The target is citrate lyase holo-[acyl-carrier protein] synthase from Endozoicomonas.

Target sequence: MSRVTLQDMLQARDWRREQQQRMLKQHGGSLISFTINMPGDVKDCYASRVAFEQGLKAVQTLLGKKDWQCLDTLTERKATGPLALMALAQPDTTVVKQAMIELENEHPLGRLFDLDVLDRDGRILSRKEFGAPVRKCLLCHLDAVICARSQQHDIQQLRTHIHELVMSQQTTVDE

Starting nanobody, numbered sequentially like the target: DVQLVESGGGLVQPGGSLRLSCAASESDFSDYDMAWYRQGPGEQRELVAVIKKNGITDYADSVKGRFTISRDNAKNMVYLLMSNLRPEDTAVYYCNRLDGGPWGQGTQVTVSS

Predicted complex (target, then binder):
């Protein structure tokens, strides 16, 4: 698996912003931007690929249940990690963001999902507006930013835990 | 408007440490990925460290193991703990959102030999 640099990630983010603006200009509704939270400099790995496919399926299922028409989808699977952009006919970004927050909270791999919702002006909607709890660490009960600041877990611990979590979801069938 | 105020710079000997602070005025600070940049004499501004809104950090190879970025969302603060400083770390340091925005005045770090 390829290591990526900080410059590679910045270029990937700049490219993503360009695609977001293009799709918002073309479709004019809400835009979902989905990436995987993967610590360390190997962003494209088995765990991130599995989490992405499960998250994408979960989002698509949710859009179907809400009867929110998806007008356009862009997916990329690069060394900088997977990305999906989904343009929706639903113009009310508030209800879309609420649904994405709930998905992040409820899905077994939801802690790995980064689901942003952009309005037609390209503004990312805030979790604070929805009273959402702060993001928690993958390994403990601390807030994610506090855990990272205190260095409670090294990168290998986080990556090993993520791999184990993903493997447990591969063998579990919810029927 | 977003206001970003950097502080904590100064003159330090090689091997020394400094802690930089960045105060943000924006109420939705917790929704943004934040970064530290630096610009050395006669050089272009370069990205040094990133802290994502979920706490995941990334670093330029030149500072890995020596610098630690952190954030305090309750106080709208971003920090850069710099240790084992070298003369090549001499620069004006700026914080900003990773996706860009207006630049502050920065804070000067000088590592004297």
């Amino acid at each position: 698996m390829s290591r990526v640099t900080l410059q590679d990630m910045l270029q990937a983010r700049d490219w993503r912003r360009e695609q977001q603006q293009r799709m918002l200009k073309q479709h004019g509704g809400s835009l979902i931007s989905f990436t995987i939270n993967m610590p360390g400099d190997v962003k494209d790995c088995y765990a991130s690929r599995v989490a992405f496919e499960q998250g994408l399926k979960a989002v698509q299922t949710l859009l179907g249940k809400k009867d929110w028409q998806c007008l356009d989808t862009l997916t990329e699977r690069k060394a900088t990690g997977p990305l999906a952009l989904m343009a929706l006919a639903q113009p009310d970004t508030t209800v879309v963001k609420q649904a994405m927050i709930e998905l992040e909270n409820e899905h077994p791999l939801g802690r790995l999902f980064d689901l942003d919702v952009l309005d037609r002006d390209g503004r990312i909607l805030s979790r604070k507006e929805f009273g959402a709890p702060v993001r928690k660490c993958l390994l403990c009960h601390l807030d994610a930013v506090i855990c990272a600041r205190s260095q409670q877990h090294d990168i290998q611990q986080l990556r090993t835990h993520i791999h184990e979590l993903v493997m447990s979801q591969q063998t579990t069938v919810d029927e | 408007d977003v206001q970003l105020v950097e502080s904590g710079g100064g003159l330090v000997q090689p091997g020394g440490s400094l802690r930089l602070s960045c105060a943000a005025s924006e109420s939705d600070f917790s929704d943004y990925d934040m970064a530290w940049y630096r610009q050395g004499p006669g050089e272009q501004r370069e990205l040094v460290a990133v802290i994502k809104k979920n706490g995941i950090t990334d670093y330029a190879d030149s500072v890995k193991g020596r610098f630690t970025i952190s954030r305090d969302n309750a106080k709208n603060m971003v920090y850069l703990l710099m240790s084992n400083l070298r003369p090549e770390d001499t620069a004006v340091y700026y914080c900003n959102r990773l996706d860009g925005g207006p630049w502050g005045q920065g804070t000067q770090v000088t590592v004297s030999s």

Every structure and binding outcome here comes from computation, and none from experiment.

## Design 1: D28N and N54Y

The binder's D28, in CDR1, grazes target S126, while its N54, in CDR2, hydrogen-bonds to target N37. Would D28N with N54Y be a predicted gain or loss for binding?

Prediction: Neither one, so the starting design remains the parent. N28 brushes target R123 and E129, and Y54 lies against target D114, R127 and R135. The ring's packing may roughly repay the lost hydrogen bond.

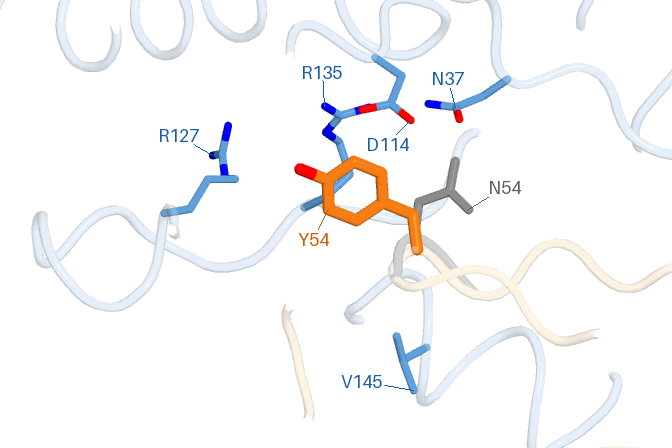
N54Y near target N37, D114, R127 and R135, with the old side chain gray, the new one orange and the target's residues blue. Here and below, any dashes link polar atoms that lie close in one sampled model; the text goes by what most predictions agree on, which may be fewer bonds.

## Design 2: D58N

In CDR2, the binder's D58 forms a salt bridge with target K43. Evaluate D58N: is it expected to be a better binder, a worse binder or equivalent?

Prediction: Better binder, and it becomes the parent. N58 hydrogen-bonds to target K43, D41 and the backbone of G40, and rests against M9. Binder D72 also gains packing with target R149. An amide both donates and accepts hydrogen bonds, which probably suits this loop of mixed charge better than an acid does.

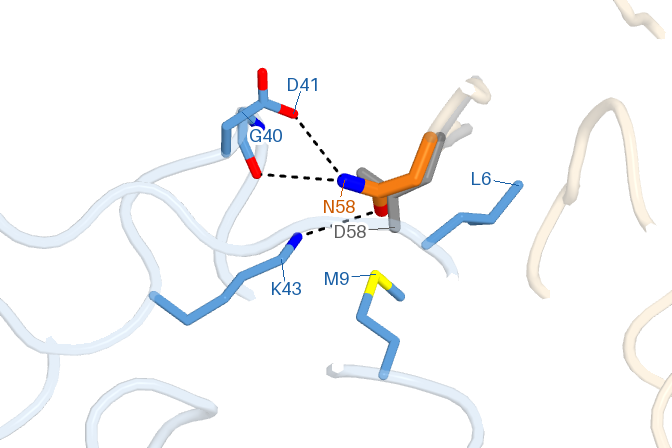
D58N with target M9, G40, D41 and K43.

## Design 3: N58I and Y59F

The parent's N58 engages target M9, G40, D41 and K43, while its Y59 only skims target L6. Is the variant with N58I and Y59F predicted to bind better than the parent, worse or the same?

Prediction: Much worse. No reliable complex emerges. Isoleucine cannot make the amide's hydrogen bonds, a plausible cause, though removing the tyrosine hydroxyl may also matter.

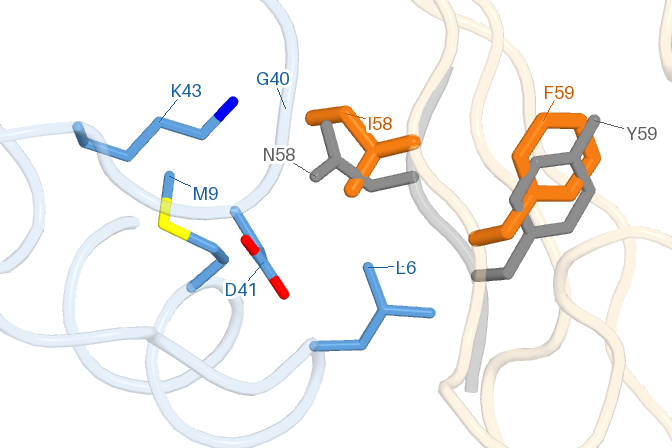
N58I and Y59F with target L6, M9, G40, D41 and K43.

## Design 4: N54Y

Binder N54 still hydrogen-bonds to target N37. Would N54Y alone, on the parent carrying N58, be a gain or a loss for modelled binding?

Prediction: Neither one, and N54 stays. Y54 leans on target R135 and hydrogen-bonds to it, but the bond to target N37 goes, as does binder D72's packing with target R149. The exchange appears to be about even.

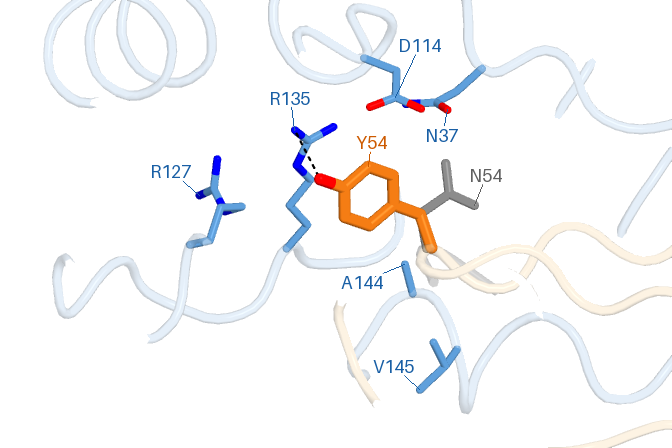
N54Y with target N37, D114, R127 and R135.

## Design 5: S30G and D31Y

In CDR1, S30 lightly touches target K128. Binder D31 sits against target S126, hydrogen-bonding to it and to the backbone of R127. Evaluate S30G with D31Y: better, worse or equivalent as a predicted binder?

Prediction: A far worse binder, which cannot be placed on the target with confidence. Tyrosine may be too large to reproduce aspartate's close polar fit, and glycine may loosen the loop. Their effects cannot be separated here.

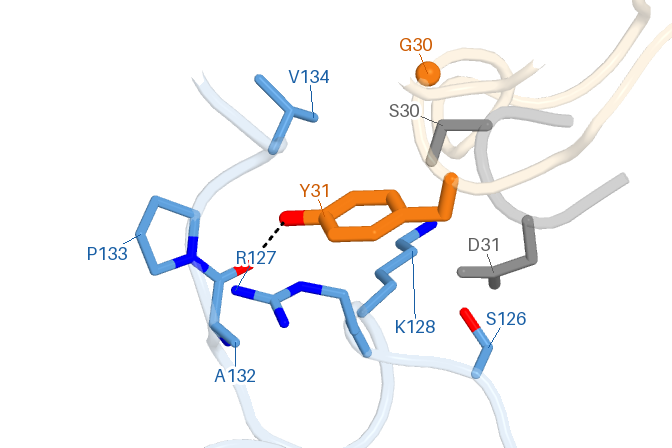
D31Y and S30G with target S126, R127 and K128.

## Design 6: K53R

The binder's K53, in CDR2, makes a salt bridge with target D114 and lies along target R135. Should the K53R variant be expected to bind better than the parent, worse or the same?

Prediction: The same, so K53 is kept. R53 pairs with target D114 and D116 but also puts its positive charge near target R135. Either basic side chain seems to serve, with added attraction perhaps offset by repulsion.

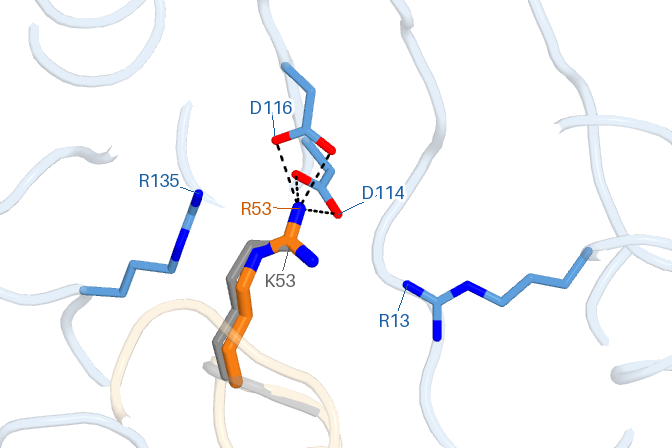
K53R with target R13, D114, D116 and R135.

## Design 7: K53Y and N58E

Binder K53 pairs with target D114, and binder N58 hydrogen-bonds to the target loop holding G40, D41 and K43. Would K53Y with N58E be a computed gain or loss for binding?

Prediction: A large loss, with no trustworthy arrangement of the partners. Tyrosine gives up the positive charge, while glutamate would bring a longer, acidic side chain toward target D41. Either or both could be responsible.

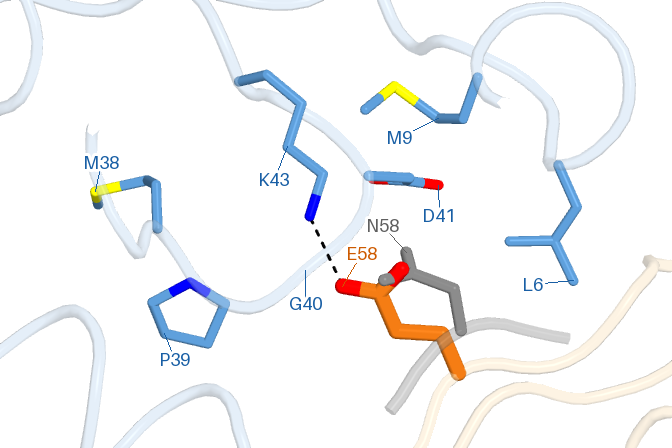
N58E with target M9, G40, D41 and K43.

## Design 8: V50R and K53N

In CDR2, V50 makes slight contact with target L6, and binder K53 meets target D114 and R135. Evaluate V50R with K53N: is the predicted binder better, worse or equivalent?

Prediction: A much worse binder. Its position is too uncertain for new contacts to be read. Arginine would put a long, charged group beside a hydrophobic leucine, and asparagine cannot form a salt bridge, so both mutations are suspects.

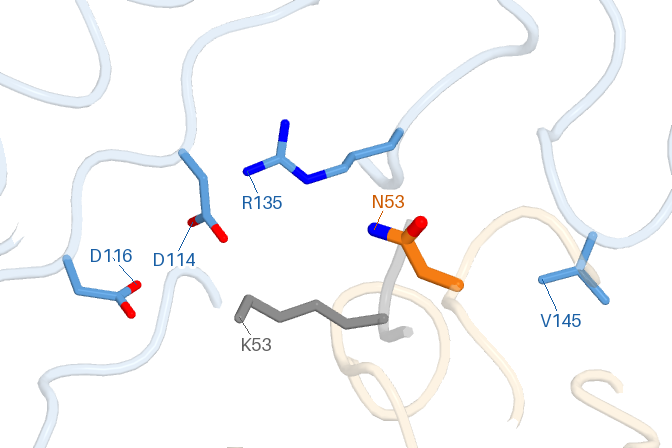
K53N with target D114, D116, R135 and V145.

## Design 9: K53D

K53D reverses the charge of the binder lysine that pairs with target D114 and rests on R135. Is this variant's predicted binding better than the parent's, worse or the same?

Prediction: Worse. D53 has no salt bridge and only grazes target R135 and V145. With nothing else mutated, this suggests that position 53 needs to complement the target's acidic D114 and D116, and that the nearby arginine is no substitute partner.

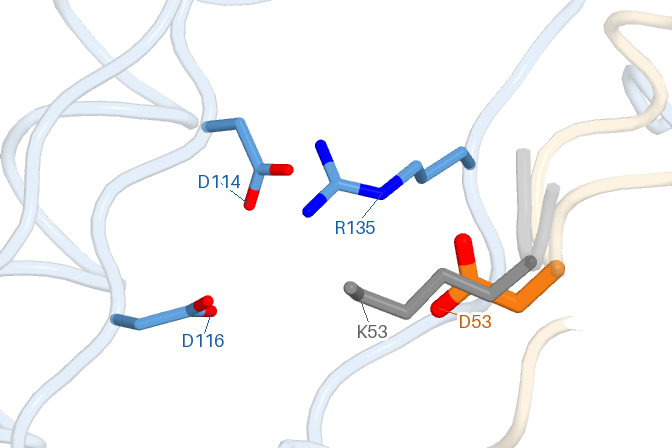
K53D with target D114, D116 and R135.

## Design 10: D28S and N54V

The parent's D28 just reaches target S126, and its N54 hydrogen-bonds to target N37. Would D28S with N54V be a gain or a loss for predicted binding?

Prediction: A gain, and both mutations carry forward. S28 still only brushes target S126, whereas V54 nestles against target N37 and R135. Compact nonpolar packing may be worth more here than the hydrogen bond, although removing the charge at binder position 28 could contribute too.

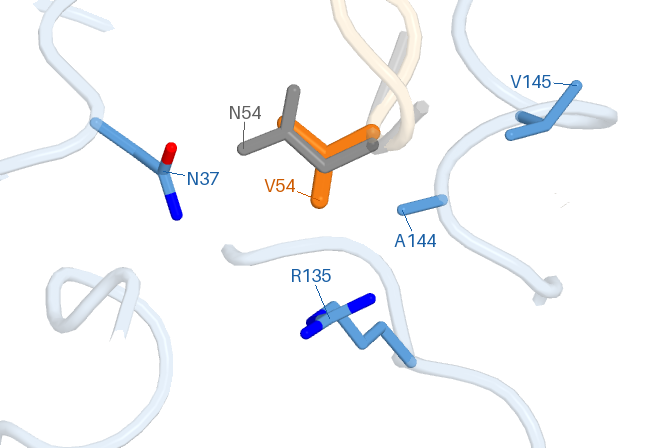
N54V with target N37, R135, A144 and V145.

## Design 11: D31N and G55A

Binder D31 hydrogen-bonds to target S126 and the backbone of R127, while binder G55 skims target V145 and A148. Evaluate D31N with G55A: better, worse or equivalent in modelled binding?

Prediction: Equivalent, and the parent is unchanged. N31 keeps the contacts with target S126 and switches its backbone partner to target I124. A55 presses on target V145, and the like-charge approaches of binder D33 to target D114 and binder K53 to target R135 disappear. Size and hydrogen bonding may matter more than charge at position 31.

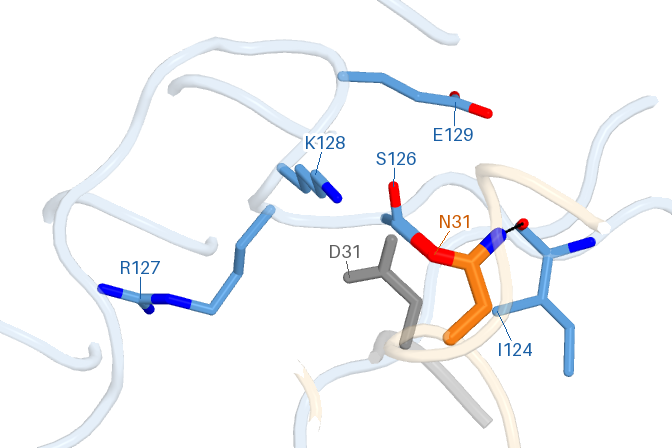
D31N with target I124, S126 and R127.

## Design 12: S27G and Y32T

In CDR1, S27 has a backbone hydrogen bond with target K128, and binder Y32 lightly contacts target I124. Is the variant with S27G and Y32T expected to bind better than the parent, worse or the same?

Prediction: The same, and neither mutation is kept. G27 and T32 make no lasting contact with the target, and binder D33 and K53 again lose their like-charge contacts. The old CDR1 contacts may be worth little, or reduced repulsion may balance their loss.

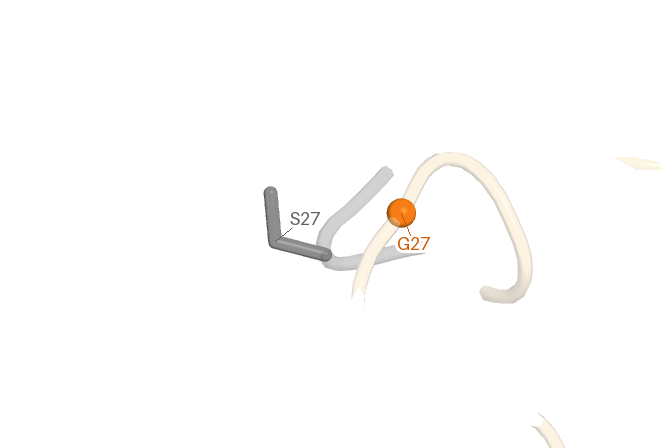
S27G, with no target residue near enough to be drawn.

## Design 13: D99Y

In CDR3, D99 has a salt bridge with target R16 and a backbone hydrogen bond with target R17. Would D99Y be a predicted gain or loss for binding?

Prediction: A loss. Y99 gives up both interactions and merely brushes target R13, D14, R17 and I124. Binder D33 trades its approach to target D114 for a salt bridge with target R13, and binder L98 swaps its backbone hydrogen bond to R13 for packing. The bulky ring probably finds no snug place against this helix.

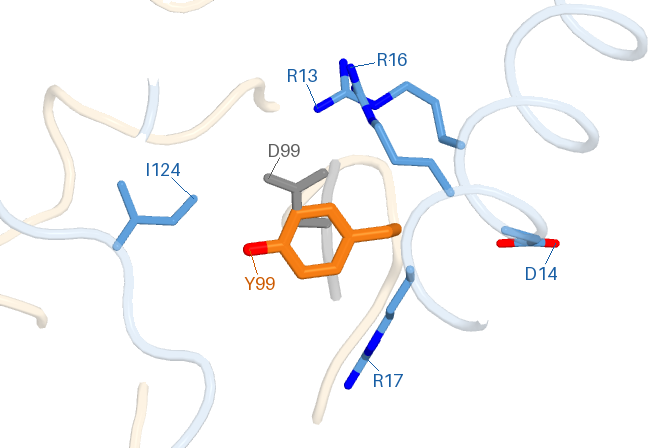
D99Y with target R13, D14, R16, R17 and I124.

## Design 14: D99Q

The parent retains D99, with its links to target R16 and R17. Evaluate D99Q: is a better, worse or equivalent binder expected?

Prediction: Equivalent, so the mutation is not kept. Q99 preserves the backbone hydrogen bond with target R17 but loses the salt bridge. Binder D33 again leaves target D114 to pair with target R13, and binder L98 loses its backbone bond to R13. The charge at position 99 thus looks dispensable, perhaps because the new pairing compensates.

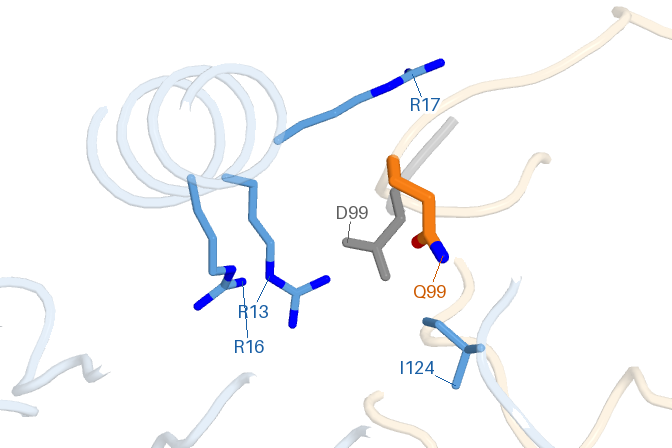
D99Q with target R13, R16, R17 and I124.

## Design 15: S28K and D99G

Binder S28 has only a glancing contact with target S126, while binder D99 engages target R16 and R17. Is the variant with S28K and D99G predicted to bind better than the parent, worse or the same?

Prediction: Much better, and it becomes the parent. K28 hydrogen-bonds to the backbone of target I124, and G99 lightly touches target L10, R13 and D14. Binder L98 adds packing on target R13 while keeping its backbone bond, and binder D33 no longer crowds target D114. Glycine may let CDR3 settle against the helix while lysine anchors CDR1, but neither is tested alone.

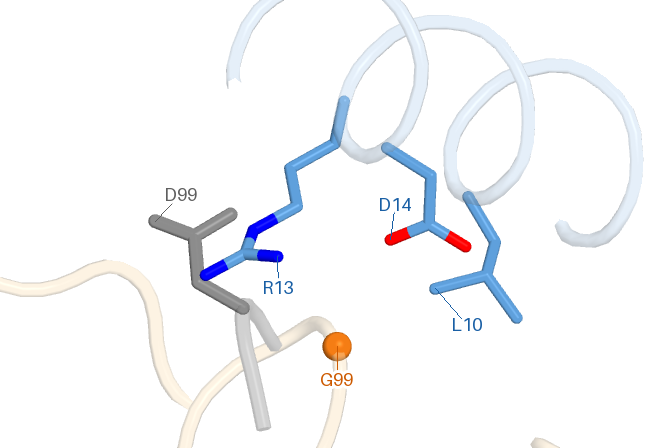
D99G with target L10, R13 and D14, the old binder overlaid on the new pose.

## Design 16: V50N

In this parent, V50 sits against target L6. Would V50N be a gain or a loss for computed binding?

Prediction: A large loss. N50 scarcely reaches target L6, and binder N58 loses its packing with target M9 and its hydrogen bonds to G40 and D41. A polar amide probably suits this hydrophobic spot poorly, and the disturbance seems to spread to neighbouring contacts.

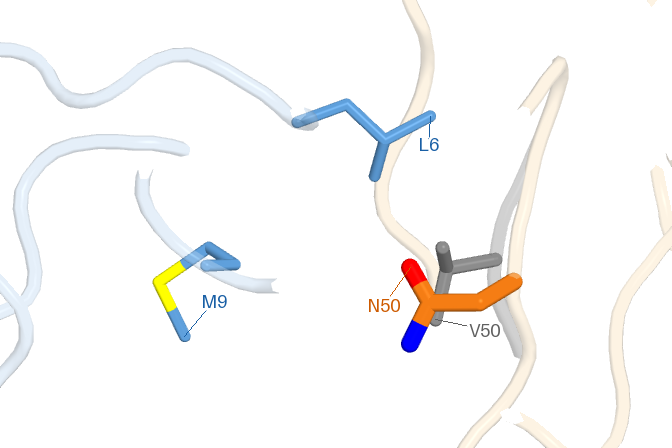
V50N with target L6 and M9.

## Design 17: S30A and L98I

Binder S30 grazes target K128, and binder L98 holds target R13 through packing and a backbone hydrogen bond. Evaluate S30A with L98I: better, worse or equivalent as a predicted binder?

Prediction: Worse binder. A30 has no consistent target contact, while I98 keeps both kinds of interaction with target R13. The contacts do not explain the decline, and either mutation could cause it.

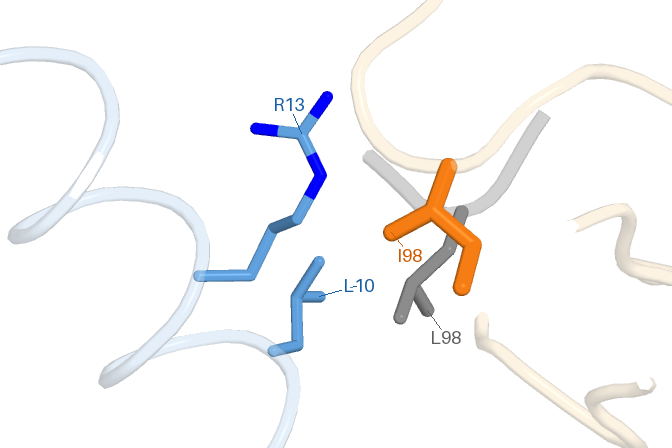
L98I with target L10 and R13.

## Design 18: K53N and G99N

The parent's K53 forms salt bridges with target D114 and D116, close to R135, and its G99 skims target L10, R13 and D14. Is the variant with K53N and G99N expected to bind better than the parent, worse or the same?

Prediction: Much worse, and no dependable complex is modelled. Losing the salt bridges is a likely cost, in line with K53D, and a side chain at position 99 may also crowd the target helix.

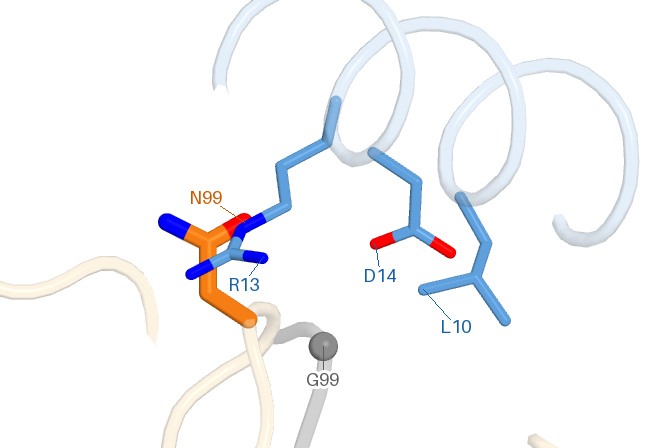
G99N with target L10, R13 and D14, the variant overlaid on the parent's pose.

## What the predictions favor

The best design overall is design 15, which differs from the start by D28K, N54V, D58N and D99G. It is predicted to bind far better than the starting nanobody, with a confidently modelled interface.

Final sequence: DVQLVESGGGLVQPGGSLRLSCAASESKFSDYDMAWYRQGPGEQRELVAVIKKVGITNYADSVKGRFTISRDNAKNMVYLLMSNLRPEDTAVYYCNRLGGGPWGQGTQVTVSS

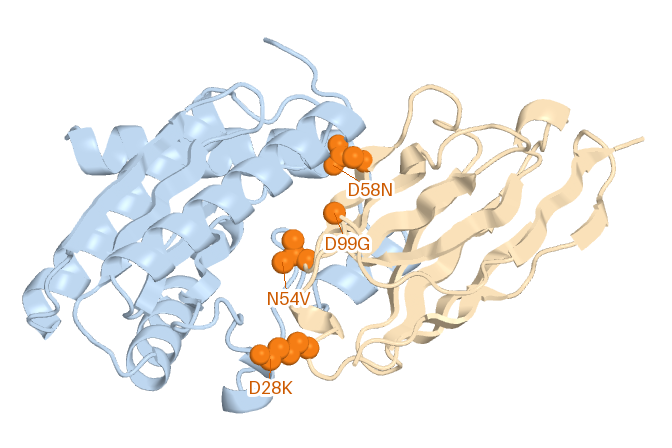
The whole final complex, with the target pale blue, the binder pale orange and the side chains that differ from the start as orange spheres.

The clearest preferences lie in CDR2. The predictions favor a hydrophobic valine at binder position 50 against target L6, lysine or arginine at 53 facing target D114 and D116, and asparagine at 58 for the target loop of G40, D41 and K43. Each rests on a single-mutation comparison.

Evidence from paired mutations is less certain. It favors compact valine at binder position 54, a small hydrogen-bonding residue at 31 beside target S126, and lysine at 28 together with glycine at 99, with leucine retained at 98 against target R13. Other binder contacts are present but untested: I56 on target N37, M38 and P39, and, in the framework, L47 on target L6 and L10, K64 with target D41, and S70 through D72 around target R149.

The predictions disfavor a polar residue at binder position 50, an acid at 53 and a bulky ring at 99. Pairs of mutations that remove the charge at 53, replace the asparagine at 58 or put tyrosine at 31 also fare very poorly and are best avoided.